A tyrosine on one of the target's helices offered a binder something scarce at this site: a broad aromatic ring among arginines and acidic side chains. The target was the protein component of ribonuclease P from Alphaproteobacteria, and our binder was an antibody Fv. Every structure and binding outcome here was estimated by computation, and none was measured.

Target: MFSKPVKIKKRPDFLRIAKNGVKEVRSGLVLQALRRETPTESNPEPAIRIGYTASKKIGKAVVRNRAKRRLRALCAELLPVEGIHGFDYVVIARFKTAGAPYQKLFNELQDALRCIKNVAD

Starting design: VH: EVQLVQSGAEVKKPGASVKVSCKASGFASNEGPTHWVRQRPGQGLEWIGWIVIIDGETMFDPKFQGKARITVDASISTAYLELSRLRSDDTAVYYCSRLTLIYWGQGTLVTVSS VL: AVVMTQTPLSLPVTLGQPASISCKSSQSLVSSYGYNFLNWFQQRPGQSPKRLIYLASTRDSGVPDRFSGSGSGTDFTLKISRVEAEDLGVYYCWQQWESPSTFGQGTKLEIK

Modelled complex:
């Protein structure tokens, strides 16, 4: 439970992260990351938050839903190990997300998360 | 507590099939891949393949293509390895593993002898 | 498939001394961002494998800091700075850069 990321649901949160976050682009996905400034007393153990997006440009609803399911699976595997507590992440589907080999998407996301971790410190 | 619990040892004759189970519990998500790895007596580890549980995508090392089948029953958080047309050199311990081989099952000994 | 070659296959050691295991891949395992998709595993007699190191040099949680990984591209090394009795067993490298993922043959660490 403590390692489970909390889902971002509100459009203003997505917009804030898009505007202010660091961006890592890969052929199968885009990762955005932003450190939250959350008061310690109101959130003494800040959770990792995660959002998923897939624009209509990448395909119809079936394609977008498949892409998001794959991104959720990747994040469930990688964020508990590679995520930074107190961060908001958004993973954005690209044209290849629904059809690329899962191993390739996994490697790209892990690579992107490590790049964020190195910059954040 | 995070666990992978495998089914018990099997003794089979050449030509038979076997189905090994791997039940996952305590994981935050059951959506990522389950790997299968073989270890023949006195030998090294051999990656067999995996299944991505969320969409059923499988991948195999070519030497197991047609020999191995990997399936999942997500409703009970259980992955399966099925081996067909068993030969004596299929005798091995079979492991399941998750989270890029961080968590391992206890192994299932499959013995193939006449 | 990517072939992983470990040397030596058997490594006799004296307790308290360093040990070094080489792993070479037939293809590069490094991303364009500099991360190497190479893992190291330990298997003690009668036990399931245990991951020690991922991304070539990152120790997993709970792994003693006497274990270190290094290398890039096709050449990788696992080092144990001071071998302890509990370190005896077989060590494997594993690549996850290309499908199918492949193991090295293993290096048995044993007492001289």
């Amino acid at each position: 439970m403590f390692s489970k990321p909390v889902k971002i649901k509100k459009r203003p949160d997505f917009l804030r992260i898009a505007k202010n976050g660091v961006k890592e682009v890969r052929s199968g996905l885009v990762l955005q990351a932003l450190r939250r400034e959350t008061p310690t007393e109101s959130n003494p153990e800040p959770a990792i938050r995660i959002g998923y997006t897939a624009s209509k440009k990448i395909g119809k609803a079936v394609v977008r839903n498949r892409a998001k399911r794959r991104l959720r699976a990747l994040c469930a595997e990688l964020l508990p190990v590679e995520g930074i507590h107190g961060f908001d992440y958004v993973v954005i589907a690209r044209f290849k997300t629904a059809g690329a080999p899962y191993q390739k998407l996994f490697n790209e996301l892990q690579d992107a998360l490590r790049c964020i971790k190195n910059v954040a410190d | 507590e995070v666990q992978l619990v495998q089914s018990g040892a099997e003794v089979k004759k050449p030509g038979a099939s076997v189905k090994v189970s791997c039940k996952a519990s305590g994981f935050a998500s059951n959506e990522g891949p389950t790997h299968w790895v073989r270890q023949r007596p006195g030998q090294g580890l051999e990656w067999i393949g995996w299944i991505v549980i969320i969409d059923g995508e499988t991948m195999f090392d070519p030497k197991f293509q047609g020999k191995a089948r990997i399936t999942v029953d997500a409703s009970i958080s259980t992955a399966y390895l099925e081996l067909s047309r068993l030969r004596s050199d299929d005798t091995a311990v079979y492991y399941c593993s998750r989270l890029t081989l961080i968590y391992w099952g206890q192994g299932t000994l499959v013995t193939v002898s006449s | 498939a990517v072939v992983m070659t470990q040397t030596p296959l058997s490594l006799p050691v004296t307790l308290g001394q360093p040990a070094s295991i080489s792993c070479k891949s037939s293809q590069s395992l490094v991303s364009s961002y500099g991360y190497n998709f190479l893992n190291w595993f330990q298997q003690r007699p009668g036990q399931s494998p245990k991951r020690l190191i991922y991304l070539a040099s990152t120790r997993d949680s709970g792994v003693p800091d006497r274990f270190s990984g290094s290398g890039s591209g096709t050449d990788f090394t696992l080092k144990i700075s001071r071998v302890e009795a509990e370190d005896l067993g077989v060590y494997y490298c594993w690549q996850q850069w290309e499908s199918p993922s492949t193991f090295g043959q293993g290096t048995k660490l044993e007492i001289k």

We'll mark the binder's heavy and light chains with H: and L:, numbering each sequentially, and leave target residues without a prefix. At the start, the heavy chain surrounded that tyrosine, Y102, and reached R66, R70 and E77, while the light chain covered the helix bearing D111 and R114. Each mutant was made from the working design, the best so far, and compared with it.

## H:W50Y, H:D55P and L:T58N

We first examined H:W50Y and H:D55P in CDR-H2 with L:T58N in CDR-L2, and the predicted result was parity with the working design, which stayed in place. The smaller ring at H:50 still met Y102 but lost Q103. Proline gave up the aspartate's salt bridges to R66 and R70, and L:N58 kept only a hydrogen bond to R114. L:Y33 also lost its bond to the V25 backbone. The contacts don't explain why these losses cost so little.

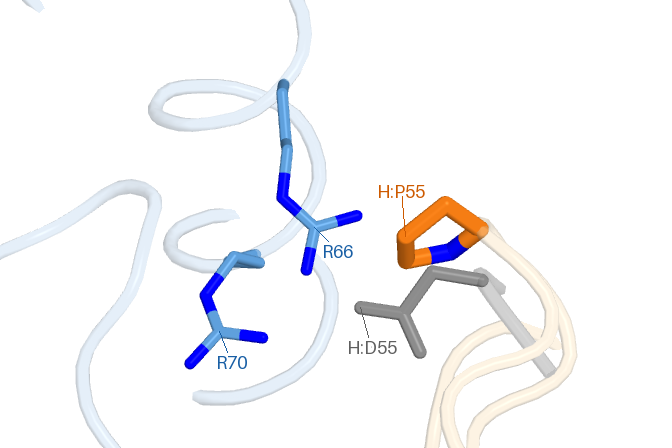
H:D55P beside R66 and R70, with the old side chain gray, the new one orange and target residues blue. Only one of the repeated predictions is pictured each time, with dashes for its possible hydrogen bonds; a bond that most other predictions lack is treated as absent in the text.

## H:P33K

In the model, H:P33K in CDR-H1 rendered the binder far less sticky, and we left it behind. The proline had rested against Y102, whereas the mutant could not be placed reliably on the target. A long, charged lysine probably suited this close approach to the ring poorly.

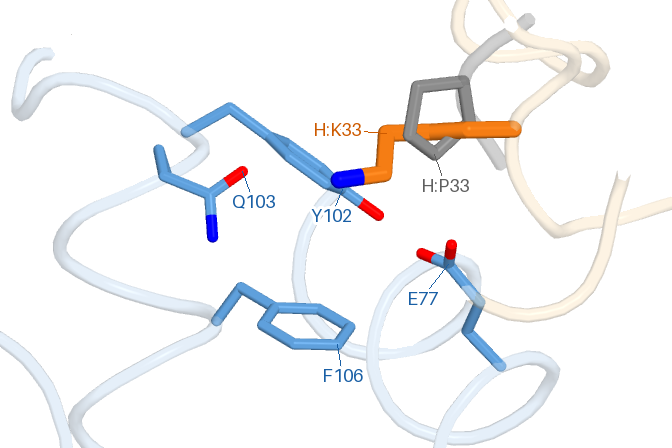
H:P33K with target residues E77, Y102, Q103 and F106.

## L:T58N

Taken alone, L:T58N appeared to impair predicted binding, so it was not kept. Threonine had both hydrogen-bonded to R114 and nestled against it, while asparagine made only the bond. Losing that close fit may have mattered in this background, even though L:Y54 gained contact with V81.

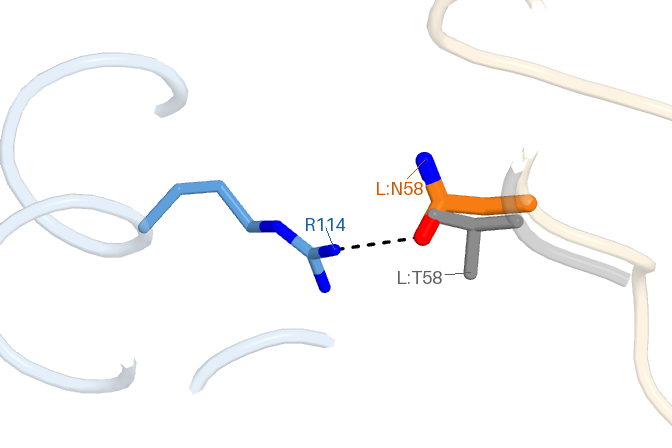
L:T58N next to target residue R114.

## L:S31E

What L:S31E in CDR-L1 did to predicted binding was reduce it sharply, and it was dropped. Serine had hydrogen-bonded to D111, and with glutamate no trustworthy complex emerged. The likely reason was that a small donor had become a longer acid facing another acid.

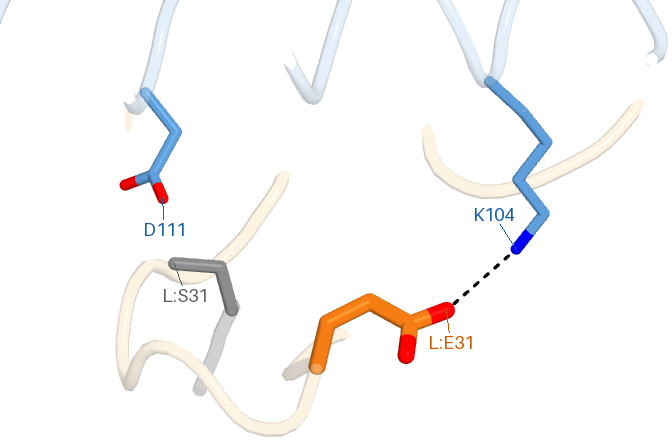
L:S31E with target residues K104 and D111.

## H:I54M

For H:I54M in CDR-H2, the computed result was a loss in binding, and isoleucine stayed. It had lain against R69 and A73, while methionine touched R69 and R70. Perhaps the compact, branched side chain fitted the small alanine patch better than a flexible one could.

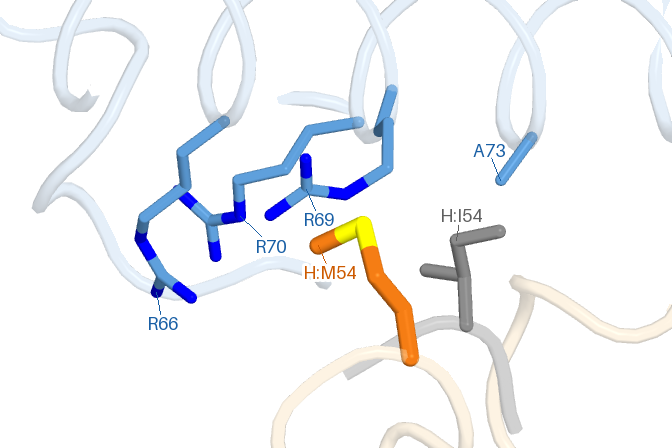
H:I54M among target residues R66, R69, R70 and A73.

## H:V52S, H:D55S and L:Y33I

Together, H:V52S and H:D55S in CDR-H2 and L:Y33I in CDR-L1 made the modelled binder much less sticky, and none was retained. Valine had touched Y102, and aspartate had paired with R66 and R70. The tyrosine had bonded to the V25 backbone while leaning on R26, D111 and C115. With no dependable structure for the mutant, we could not apportion the blame.

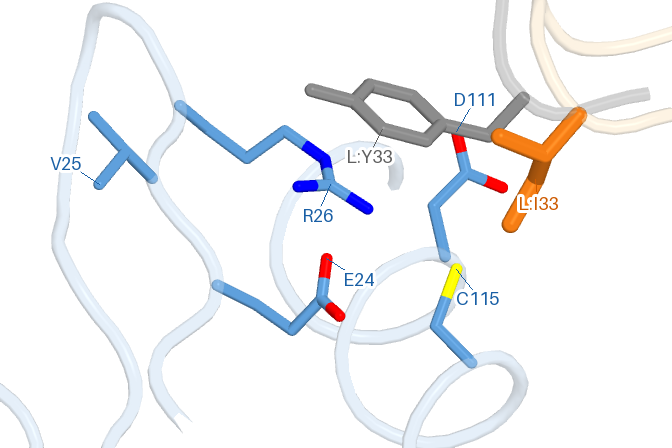
L:Y33I with target residues E24, V25, R26, D111 and C115.

## H:S29D, L:Y54T and L:T58W

Combining H:S29D in CDR-H1, L:Y54T in the framework and L:T58W appeared to weaken predicted binding, so the working design stood. H:S29 had only grazed A76, and aspartate found no lasting partner. Both light-chain positions lost their hydrogen bonds to R114, although tryptophan still lay against it. Removing those polar partners from the arginine was a plausible cause, but no mutation was isolated.

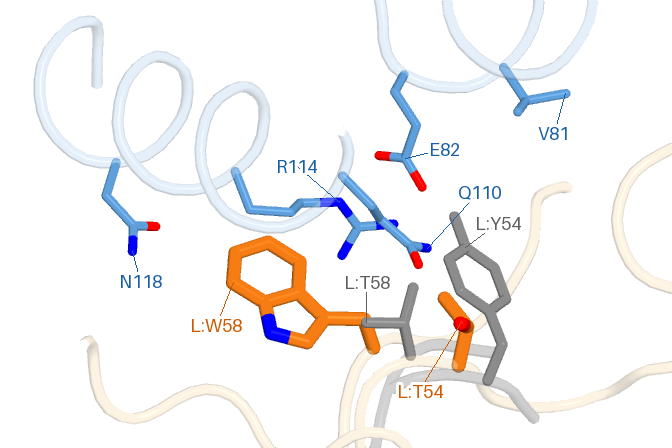
L:Y54T and L:T58W with target residues V81, E82, Q110, R114 and N118.

## H:D55E, H:E57I and L:L55G

What H:D55E and H:E57I in CDR-H2, with L:L55G in CDR-L2, did to computed binding was cut it severely, and we set them aside. The original acids had engaged R66 and R70, with H:E57 also bonding to the Y102 backbone, and leucine had covered Q110 and R114. The mutant yielded no credible arrangement. Losing the charge at H:57 or the leucine's bulk could each have contributed.

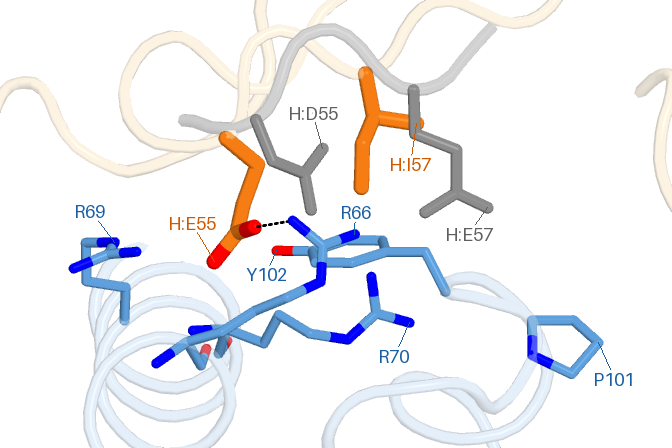
H:D55E and H:E57I with target residues R66, R69, R70, P101 and Y102.

## L:Y33N

We then examined L:Y33N alone, and the result was a predicted gain that made it the working design. Asparagine surrendered the tyrosine's contacts with V25 and R26, but stayed against D111 and C115 and added a hydrogen bond to D111. An amide is a natural donor to a carboxylate, and that bond may have outweighed the lost reach.

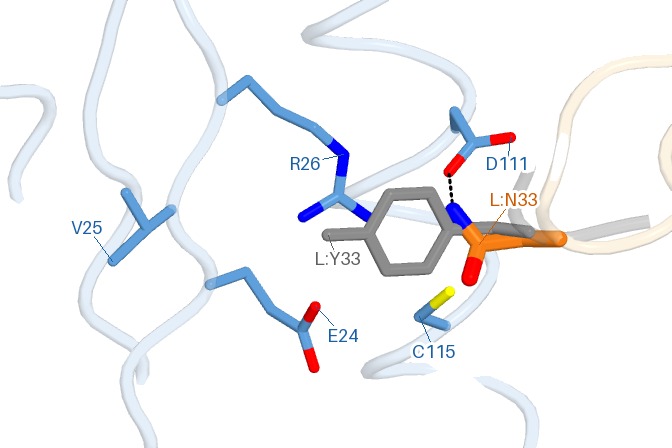
L:Y33N with target residues E24, V25, R26, D111 and C115.

## H:E31D, L:N33Y and L:Y35N

H:E31D in CDR-H1, with L:N33Y and L:Y35N in CDR-L1, rendered the binder stickier in the prediction, and all were carried forward. Notice that tyrosine returned to L:33, regaining R26 but giving up the bond to D111. L:N35 now supplied that bond and stayed against R114, though it lost its predecessor's bond to N118. The shorter H:D31 lost a salt bridge to R72. Moving the amide may have let the loop have both the D111 bond and the ring's reach, but we could not credit any single change.

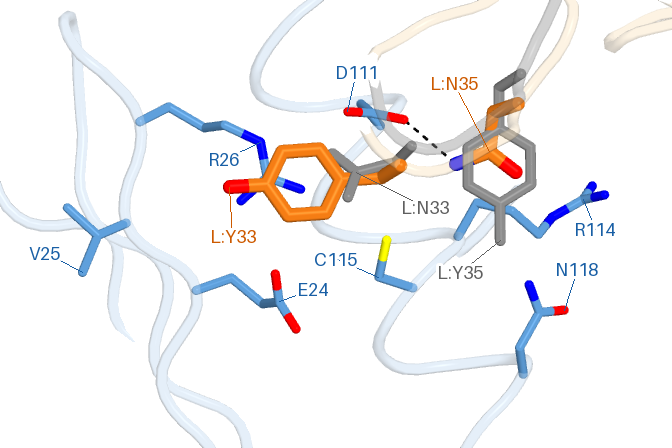
L:Y35N and L:N33Y with target residues E24, V25, R26, D111, R114, C115 and N118.

## H:P33T, H:D55T and L:T58N

H:P33T, H:D55T and L:T58N together appeared to improve predicted binding, giving us a new working design. Proline had touched E77 and Y102, whereas H:T33 hydrogen-bonded to E77 through its backbone, plausibly using the NH that proline lacks. H:T55 traded the salt bridges for contact with R69, and H:E57 picked up R66. H:A28 and H:L99 also reached K4 and F2.

Why could L:T58N be included now? In this background the threonine was making only a hydrogen bond to R114, which asparagine preserved, so there may have been little to lose. The gain belonged to the set as a whole.

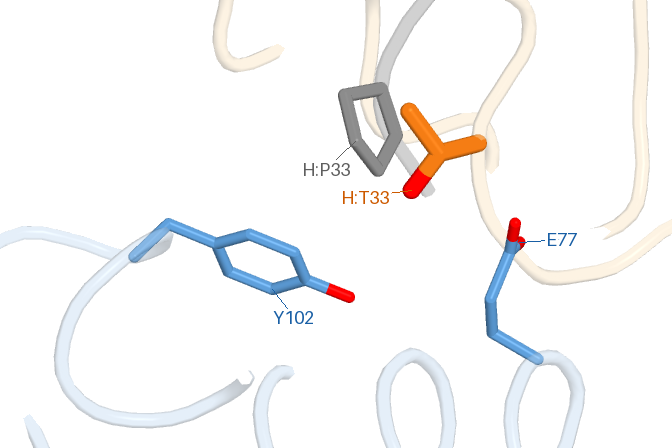
H:P33T beside target residues E77 and Y102.

## H:T33V, L:Y33S and L:N35F

What H:T33V, L:Y33S and L:N35F did to predicted binding was essentially nothing, and the working design was unchanged. Valine kept the backbone bond to E77 and added contact with Y102. In CDR-L1, serine lost V25, R26 and C115 but bonded to D111, while phenylalanine gave up its predecessor's D111 bond and lay across D111, R114 and C115. Donor and ring had again exchanged places, which may explain the even result.

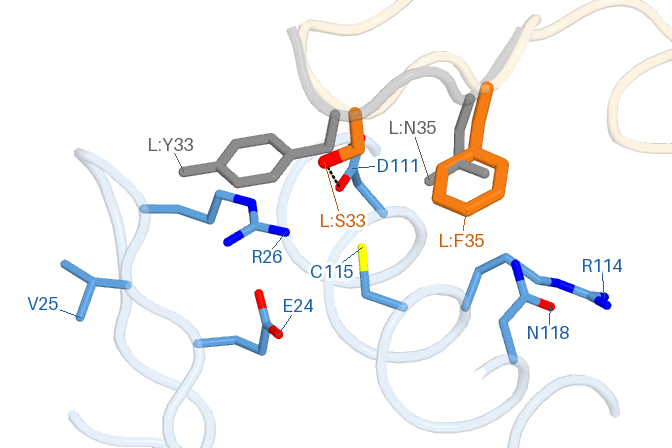
L:N35F and L:Y33S with target residues E24, V25, R26, D111, R114, C115 and N118.

## H:G32F, L:F37E and L:L55N

For H:G32F in CDR-H1, L:F37E in CDR-L1 and L:L55N in CDR-L2, the computed result was a large loss in binding, and they were discarded. H:F32 made fuller contact with A76 and E77 than glycine had, but H:T100 lost a bond to E77. L:F37 had covered N107, Q110 and D111, whereas glutamate merely brushed Q110. L:N55 bonded to R114 but lost the leucine's contact with Q110. Stripping nonpolar cover from this helix and placing an acid near D111 may both have hurt.

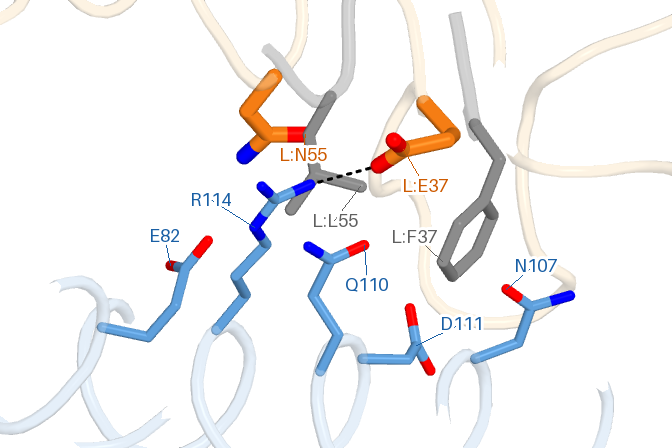
L:F37E and L:L55N with target residues E82, N107, Q110, D111 and R114.

## H:A28E, H:I54Y and H:T55W

H:A28E in CDR-H1, with H:I54Y and H:T55W in CDR-H2, left the modelled binder less sticky, and we did not keep them. Glutamate touched K4 as alanine had, without forming a salt bridge, and tryptophan met R69 as threonine had. Tyrosine, however, lost the isoleucine's hold on R69, R72 and A73. That echoed the methionine mutant, though here the cause was not isolated.

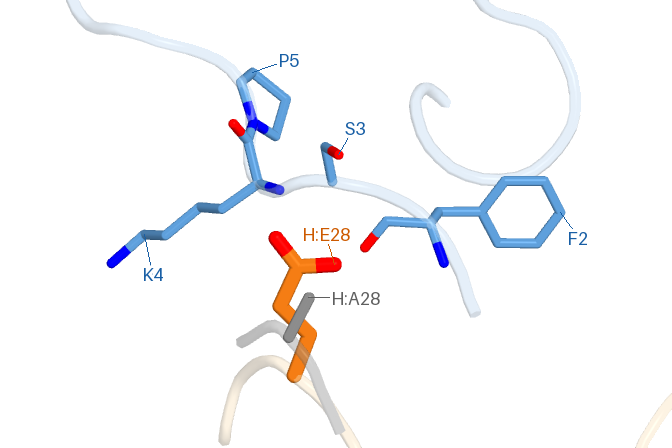
H:A28E with target residues F2, S3, K4 and P5.

The best design overall therefore carried H:E31D, H:P33T, H:D55T, L:Y35N and L:T58N. It was predicted to bind far better than the start, with a confidently modelled interface.

Final design: VH: EVQLVQSGAEVKKPGASVKVSCKASGFASNDGTTHWVRQRPGQGLEWIGWIVIITGETMFDPKFQGKARITVDASISTAYLELSRLRSDDTAVYYCSRLTLIYWGQGTLVTVSS VL: AVVMTQTPLSLPVTLGQPASISCKSSQSLVSSYGNNFLNWFQQRPGQSPKRLIYLASNRDSGVPDRFSGSGSGTDFTLKISRVEAEDLGVYYCWQQWESPSTFGQGTKLEIK

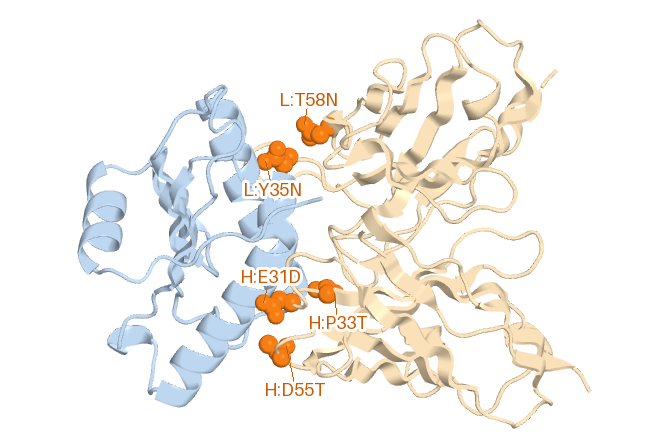
The final complex, with the target pale blue, the binder pale orange and side chains that differ from the start as orange spheres.

So what did this target want? Around D111, the predictions favored a small neutral donor at L:31, plus a donor and an aromatic ring shared between L:33 and L:35. The best designs covered that helix with nonpolar L:F37 and L:L55, and offered R114 hydrogen bonds from L:54 and L:58.

On the heavy chain, they held Y102 with H:W50 and H:V52, and met E77 with backbone bonds from CDR-H3 and a compact, branched residue at H:33. The predictions favored isoleucine at H:54 against A73. An acid remained at H:57 for R66 and R70, while the one at H:55 could be spared.

The clearest things to avoid, on these predictions, were lysine at H:33, glutamate at L:31 and methionine at H:54. Combinations that put an acid at L:37, removed the leucine at L:55 or withdrew R114's hydrogen bonds also fared poorly, though their individual costs remained unknown.